Designing a minibinder against a leucine rich repeat variant from Bifidobacterium myosotis

This site poses a problem of mixed chemistry. Exposed aromatic and aliphatic side chains lie among arginines and acidic residues, so a binder has to cover nonpolar surface without leaving nearby charges stranded. The target is a leucine rich repeat variant from Bifidobacterium myosotis, and the binder is an 86-residue miniprotein that meets it with two helices. All structures and binding effects here are computed, not measured, and may be mistaken.

Target sequence: MDDWYARLTALEGGDVGPTDAAFDRSGVVRARAASMPGLPRAVVARLADDPDVNVRCRVARRPDLSEAILDDLAWDESPAVRRVVAARTDLPARAVERLRCDVDADVLDAIGEPFRAAAIRALDVPVDPRAGERRWPF

Starting binder: RRRRRRRRRRKRRFIRRLMRRAREALKFLKAEFEAAERRGSSEEERAALIRMYEAAKEQLGELDRFQVELLLEDARDDDDDDDDDD

Modelled complex:
């Protein structure tokens, strides 16, 4: 039986280092390790490619990301990851350009594209069969 | 390498999805503007719809440029590798 809780406890207690925990079989343990300081750059890069979205979100919050990792995370398939990236103030120009083209309205708001966000949100407004009036978010 | 090509293929599929959504927004906003004109809606409402429409149109053009860039990256990698017969 996989006892990820015991391994998480050991990590938080300092009995296991974050580098070792970054290779744990449990995404919960890896996600916690991803939020901790002291990880080598290569380990952070691996965690940025982790199959678990929560791990990638934790990586996206790190202060020590290279421009290459930021670019890759800007193309992440999960809007949750892209929302974290879009909120950053240290993005390379290419990542900003990519995120300005996103389809997630929260990403678009975060990157400073309110009209693009409104355009996307308009697709989610139900058609009103009564009157021709529509409540826009402006 | 083979991993780079797979990552670019994922990006191109993602771009196609983004472009489909932007085209849907353009179609919807055009229809909404025409309906707003028929209703005699305020200038403020019509102006907001135009700004949203123009924003989606710009986004679509930017996405097209990203798609072209990825195709060019594929061409460079194919020249460098010579091992992609898939």
């Amino acid at each position: 039986m996989d006892d990820w809780y015991a391994r998480l406890t050991a990590l938080e207690g300092g009995d296991v280092g974050p580098t070792d925990a970054a290779f744990d079989r449990s995404g919960v343990v890896r996600a916690r390790a991803a939020s901790m300081p002291g990880l080598p750059r290569a380990v952070v890069a691996r965690l940025a490619d982790d199959p678990d979205v929560n791990v990638r979100c934790r990586v996206a919050r790190r202060p020590d990301l290279s421009e290459a990792i930021l670019d890759d995370l800007a193309w992440d398939e999960s809007p949750a990851v892209r929302r974290v990236v879009a909120a950053r103030t240290d993005l390379p120009a290419r990542a900003v350009e990519r995120l300005r083209c996103d389809v997630d309205a929260d990403v678009l708001d975060a990157i400073g594209e309110p009209f693009r966000a409104a355009a996307i949100r308009a697709l989610d407004v139900p058609v009103d069969p009564r009157a021709g009036e529509r409540r826009w978010p402006f | 390498r083979r991993r780079r090509r797979r990552r670019r293929r994922r990006k191109r599929r993602f771009i196609r999805r983004l472009m489909r959504r932007a085209r849907e927004a353009l179609k919807f906003l055009k229809a909404e503007f025409e309906a707003a004109e028929r209703r005699g809606s305020s200038e403020e409402e019509r102006a907001a719809l135009i700004r949203m429409y123009e924003a989606a149109k710009e986004q679509l053009g930017e996405l097209d440029r990203f798609q072209v860039e990825l195709l060019l990256e594929d061409a460079r990698d194919d020249d460098d590798d010579d091992d992609d017969d898939d």

Each candidate adds mutations to the running best, initially the starting binder, and is compared with it. Mutations always refer to binder residues.

1. Q: Binder K11 rests against target W75, and binder R51 against target F115. What does K11Y/R51Y do? A: Computed binding goes down sharply, and both mutations are dropped. No reliable pose emerges, so the new contacts are unknown. Tyrosine may fit these spots less well than a flexible, charged chain, but either mutation could be responsible.

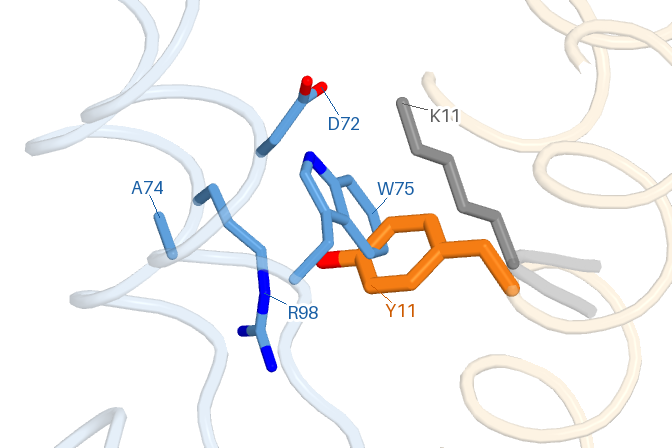
K11Y, laid onto the earlier pose, near target D72, W75 and R98, with the old side chain gray, the new one orange and target residues blue. Only one of the repeated predictions is pictured each time, with dashes for its possible hydrogen bonds; only those that persist from model to model count as bonds in the text.

2. Q: Binder K11 touches target W75, binder E32 touches target W136, and binder A55 lies against target F115 and R116. How does K11Y/E32Y/A55E fare? A: It is predicted to bind much more weakly and is discarded. The model cannot place it with confidence. K11Y is shared with the previous candidate, which makes it a suspect without proving anything.

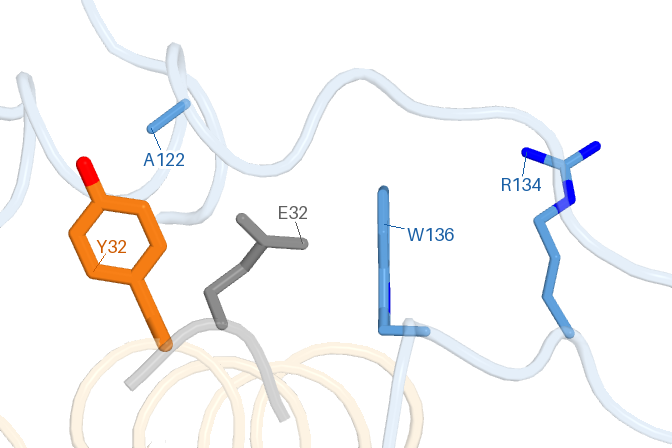
E32Y beside target A122, R134 and W136.

3. Q: Binder L18 meets target D102 and V103, while binder A25 and R51 meet target L123 and F115, respectively. What follows from L18F/A25G/R51L? A: The set is computed to be unfavorable and is not kept. Its pose is uncertain. Glycine may loosen the first helix, or phenylalanine may crowd the target loop, but the effects cannot be separated.

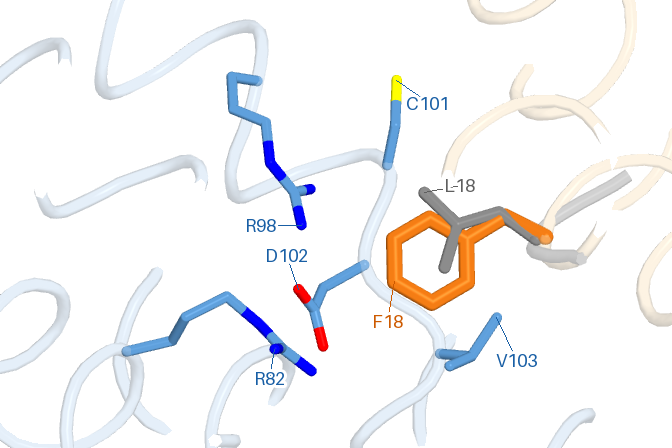
L18F, laid onto the earlier pose, near target R98, D102 and V103.

4. Q: Binder R21 packs against target V103 and L123 and forms a salt bridge with target D124. What happens with R21W? A: Computed binding is about the same, so arginine stays. Tryptophan gives up the salt bridge and adds target I120, W136 and F138, while binder E24 and A25 lose touch with target L123. The gains and losses plausibly cancel.

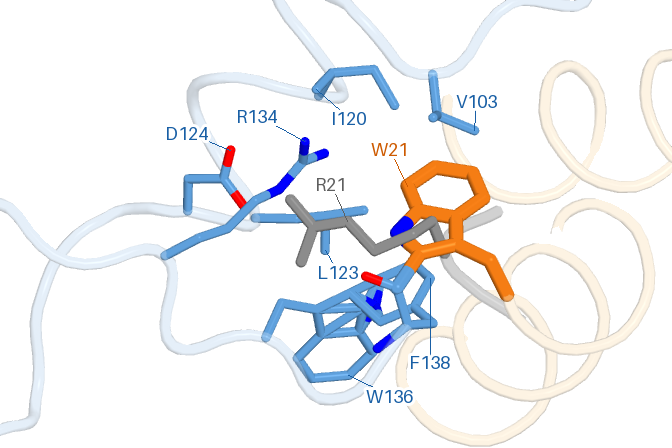
R21W among target V103, I120, L123, D124, W136 and F138.

5. Q: Binder A48 only grazes target F138. What is the effect of A48F? A: The candidate is predicted to bind more tightly and becomes the running best. The new ring contacts target F115, W136, P137 and F138. It probably fills an aromatic patch that a methyl group leaves mostly uncovered, outweighing the contacts that binder L29 and M52 lose there.

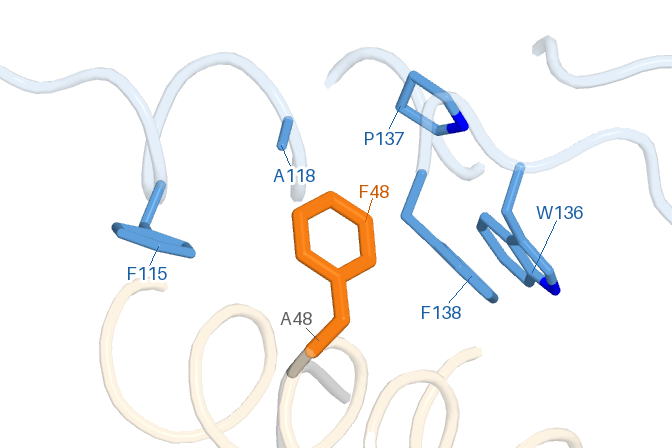
A48F with target F115, W136, P137 and F138.

6. Q: Binder R51 lies on target F115. Binder E62 touches target C101 and pairs with target R100 and R116, and binder E69 pairs with target R94. How does R51I/E62F/E69Y compare? A: Computed binding falls steeply, and the running best is unchanged. There is no dependable pose to inspect. Removing two carboxylates that face arginines is a likely cause, though R51I may contribute.

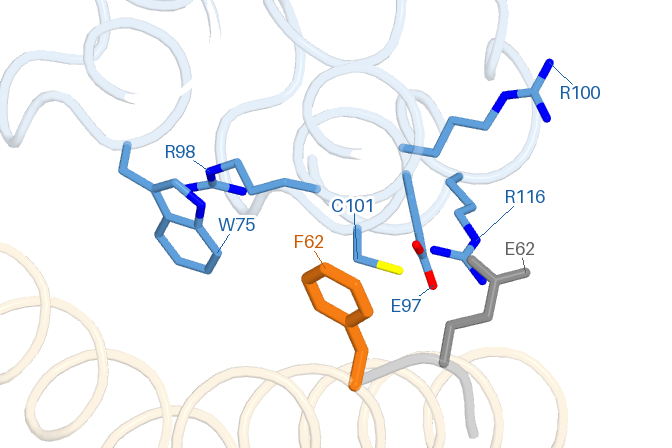
E62F near target R100, C101 and R116.

7. Q: Binder R10 leans on target E77. Does R10K make a difference? A: Predicted binding hardly moves, and the mutation is left behind. Lysine only brushes target E77, but it keeps the positive charge, which may be enough beside this acidic residue.

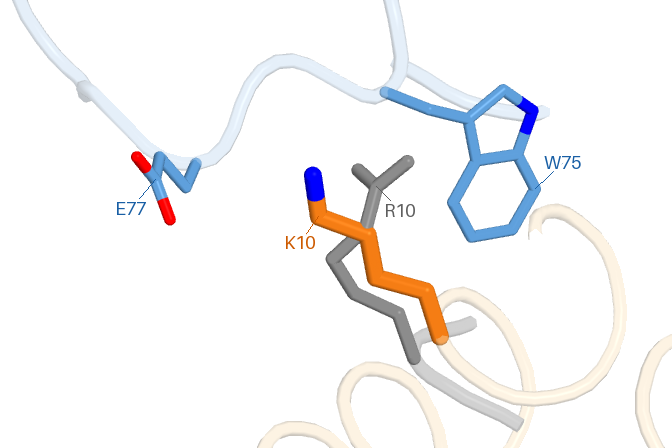
R10K beside target W75 and E77.

8. Q: Binder L18 sits against target D102 and V103, and binder E24 just reaches target L123. What does L18E/E24Q bring? A: Computed binding goes up, and both mutations are carried forward. Binder E18 retains the leucine's contacts and forms a salt bridge with target R98, although it is close to the like charge of target D102. Binder Q24 settles against target L123. The salt bridge is an attractive explanation, but this pair alone cannot assign the credit.

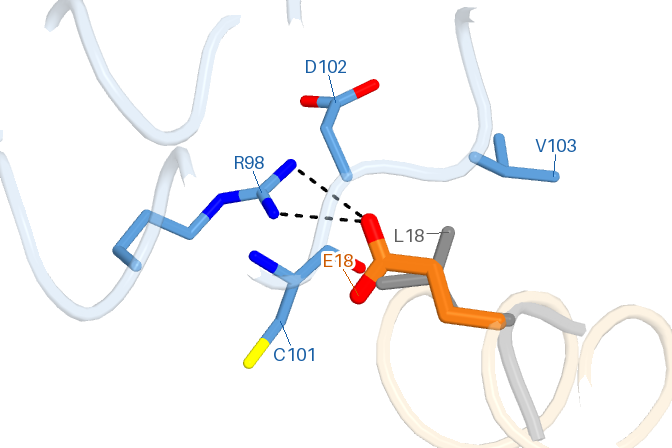
L18E with target R98, D102 and V103.

9. Q: Binder R7 and E69 form salt bridges with target D72 and R94, respectively, and binder F66 covers target W75, E97, R98 and C101. What comes of R7H/F66A/E69N? A: The combination is computed to be strongly unfavorable and is set aside. No trustworthy pose is found. It removes a broadly packed ring and two charged partners at once, and any of these losses could matter.

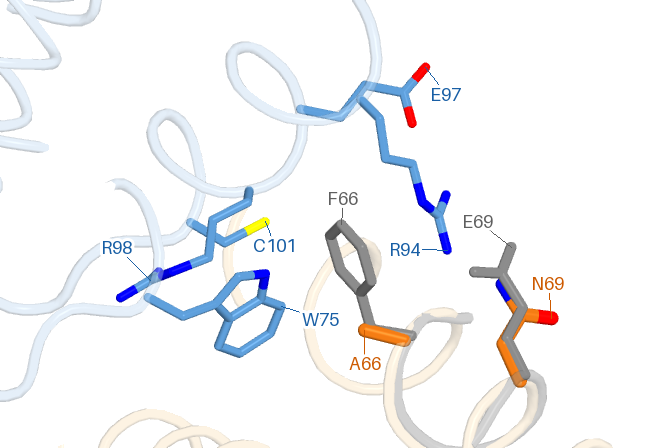
F66A and E69N, laid onto the earlier pose, near target W75, R94, E97, R98 and C101.

10. Q: Binder K11 contacts target W75, binder R39 pairs with target E133, and binder L63 touches target C101. What is expected of K11E/R39M/L63Q? A: Much weaker binding is predicted, with the pose in doubt, and nothing is kept. This is another large drop involving binder K11. Lysine may suit the electron-rich ring of target W75, but it is never replaced on its own.

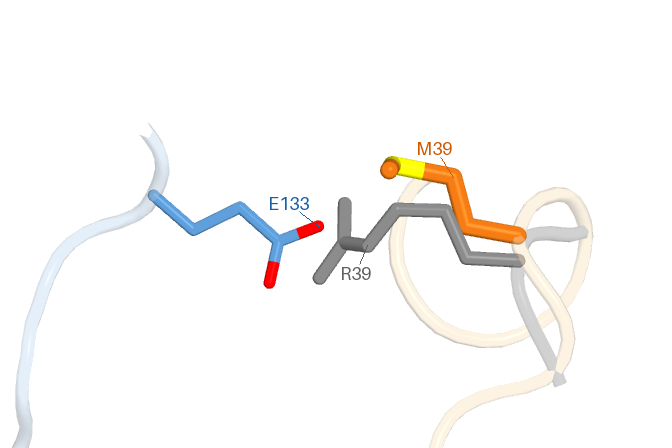
R39M, laid onto the earlier pose, beside target E133.

11. Q: Binder F66 spans target W75, E97, R98 and C101. What does F66H do by itself? A: Computed binding goes down a long way, so phenylalanine stays. Histidine touches and hydrogen-bonds to target W75 but loses the other three partners. The pose shifts, and binder K11 leaves target W75. A large nonpolar ring seems to seat the binder here, which also fits the result for the candidate containing F66A.

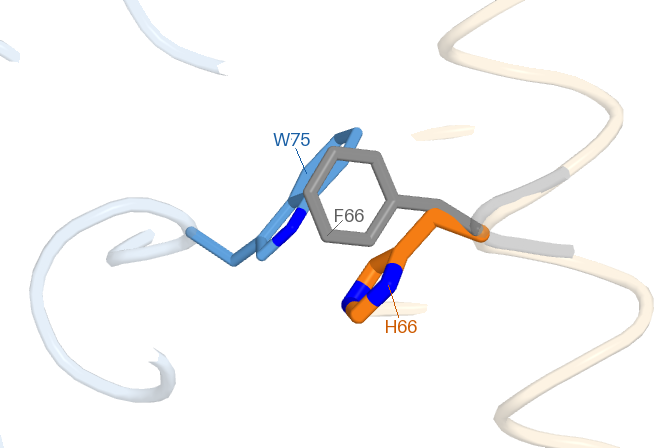
F66H beside target W75, with the old binder laid onto the new pose.

12. Q: Binder F14 touches target W75, D76, E77 and R82. How does F14L turn out? A: It is computed to be favorable and joins the running best. Leucine contacts only target W75, so added contact does not explain the gain. The phenyl ring may have been an awkward neighbor for the three charged residues.

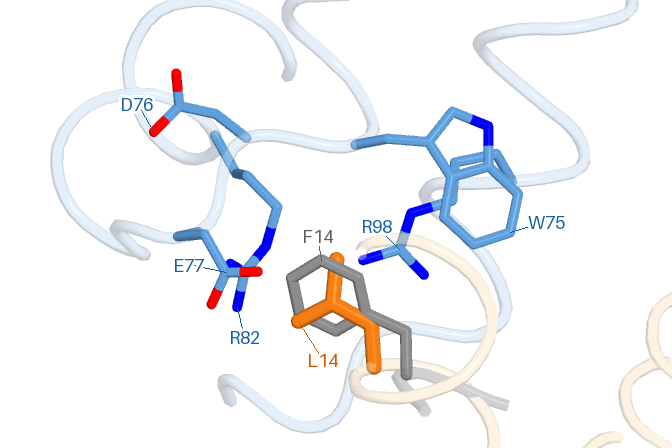
F14L near target W75, D76, E77 and R82.

13. Q: Binder S42 lies in a loop and has no lasting contact with the target. What does S42P change? A: Computed binding stays roughly level, and serine is retained. Proline makes no steady contact either, which probably explains the indifference, although binder Q59 loses a hydrogen bond to the backbone of target R100.

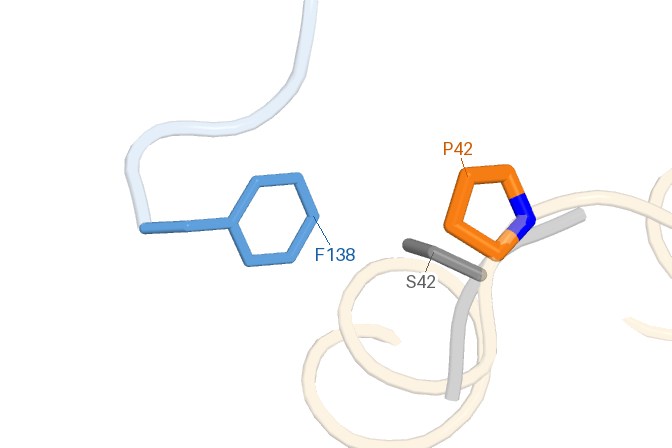
S42P, with target F138 drawn.

14. Q: Binder L49 rests on target W136, binder A56 scarcely meets target A119, and binder L70 has no steady target partner. What is the result of L49I/A56M/L70I? A: The candidate is predicted to bind more tightly, and all three mutations enter the running best. Binder I49 keeps target W136, binder I70 remains out of contact, and binder M56 packs against target R116 and A119. Binder F48 and M52 also gain target A118 and F115, respectively. Methionine filling spare room is a plausible reason, though it is not tested alone.

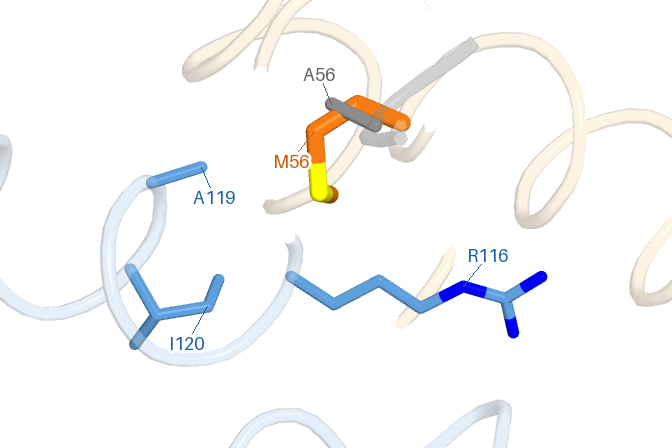
A56M with target R116, A119 and I120.

15. Q: Binder A55 touches target F115, and its backbone hydrogen-bonds to target R116. What about A55G? A: The change is computed to be about neutral and is not adopted. Glycine keeps the hydrogen bond and loses the contact with target F115, suggesting that the methyl group contributes little.

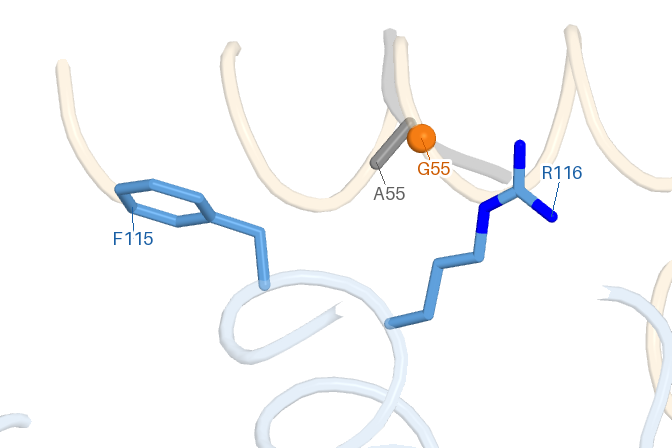
A55G beside target F115 and R116.

16. Q: Binder L63 packs against target C101. How does L63W perform? A: It is predicted to bind more weakly, so leucine remains. Tryptophan adds contact with target W75 and a hydrogen bond to the backbone of target C101. However, binder R6, R10 and R39 lose their salt bridges with target D49, D72 and E133. The bulky ring may disturb the fit elsewhere.

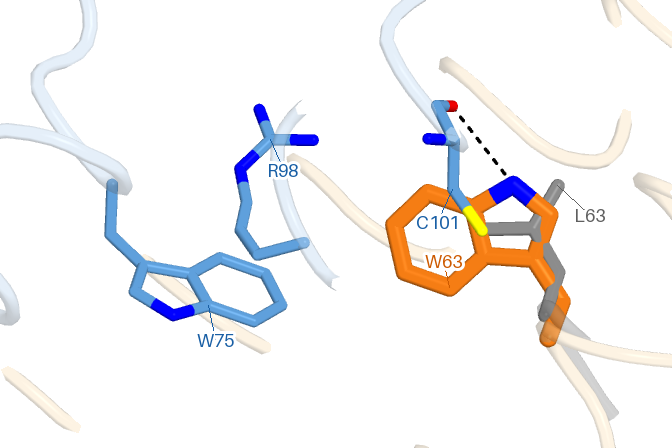
L63W among target W75, R98 and C101.

17. Q: Binder Q59 hydrogen-bonds to the backbone of target R100, C101 and D102 and packs against target C101 and R116. What follows from Q59S? A: Computed binding is essentially unchanged, and glutamine is kept. Serine retains only the contact with target R116, while binder M56 gains target I120. The contacts do not readily explain this tolerance; perhaps the hydrogen bonds only repay the cost of displacing water.

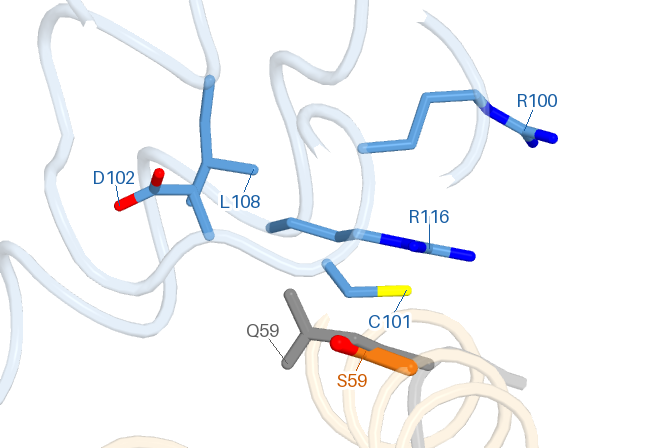
Q59S near target R100, C101, D102 and R116.

18. Q: Binder E18 pairs with target R98 and lies against target D102 and V103. What does E18Q do? A: Computed binding goes down, and glutamate stays. Glutamine preserves the packing and hydrogen-bonds to the backbone of target C101, but the salt bridge disappears, as do two made by binder R6 and R10. Since the side chains are similar in size, the charge probably matters, consistent with the gain from L18E/E24Q.

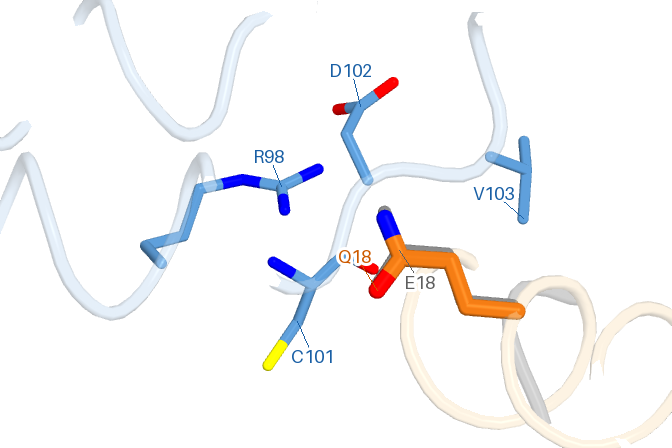
E18Q with target R98, C101, D102 and V103.

19. Q: Binder R16 and L26 make no steady target contact, and binder R51 lies on target F115. How does R16E/L26M/R51K fare? A: Predicted binding is about the same, and the running best stands. Binder E16 and M26 remain out of contact, and binder K51 still meets target F115. A long cationic chain may suit that ring, though the tyrosine, leucine and isoleucine tried here all came with other mutations.

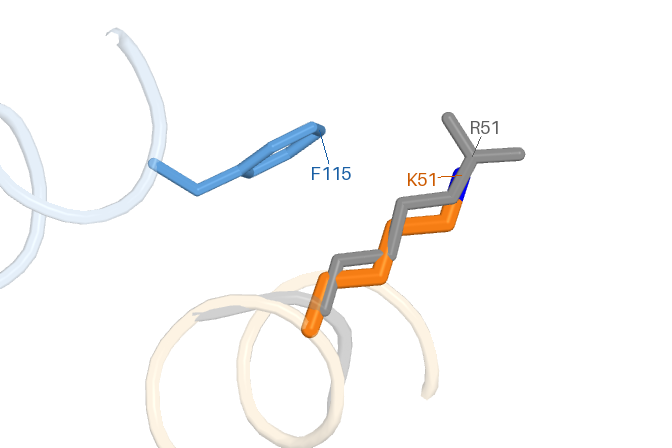
R51K beside target F115.

The best design overall comes from candidate 14 and carries F14L/L18E/E24Q/A48F/L49I/A56M/L70I. It is predicted to bind much more tightly than the starting binder, and its interface is modelled with confidence.

Final binder: RRRRRRRRRRKRRLIRREMRRARQALKFLKAEFEAAERRGSSEEERAFIIRMYEAMKEQLGELDRFQVEILLEDARDDDDDDDDDD

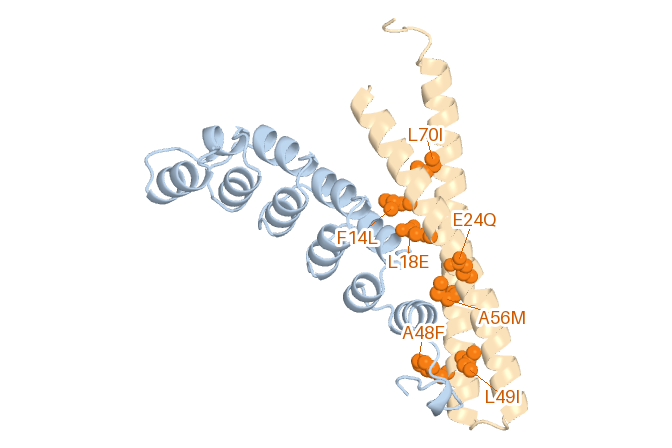
The final complex, with the target pale blue, the binder pale orange and side chains that differ from the start as orange spheres.

For this target, the predictions favor nonpolar cover in two regions. One is the patch around target F115, W136, P137 and F138, which takes phenylalanine at binder position 48, supported by aliphatic side chains at 49, 52 and 56. The other, around target W75 and C101, takes phenylalanine at binder position 66 and leucines at 14 and 63.

They also favor matched charges, most clearly glutamate at binder position 18 facing target R98. With less direct evidence, they support keeping binder E62 and E69 opposite target R100, R116 and R94, and long cationic side chains at binder positions 11 and 51. Binder positions 10, 21, 42, 55 and 59 tolerate the single substitutions tried.

The predictions argue against a small or polar residue at binder position 66, tryptophan at 63, neutralizing the charge at 18, and stripping several salt bridges together. Extra bulk is favored where there is uncovered nonpolar surface to fill, and more contacts alone do not ensure tighter predicted binding.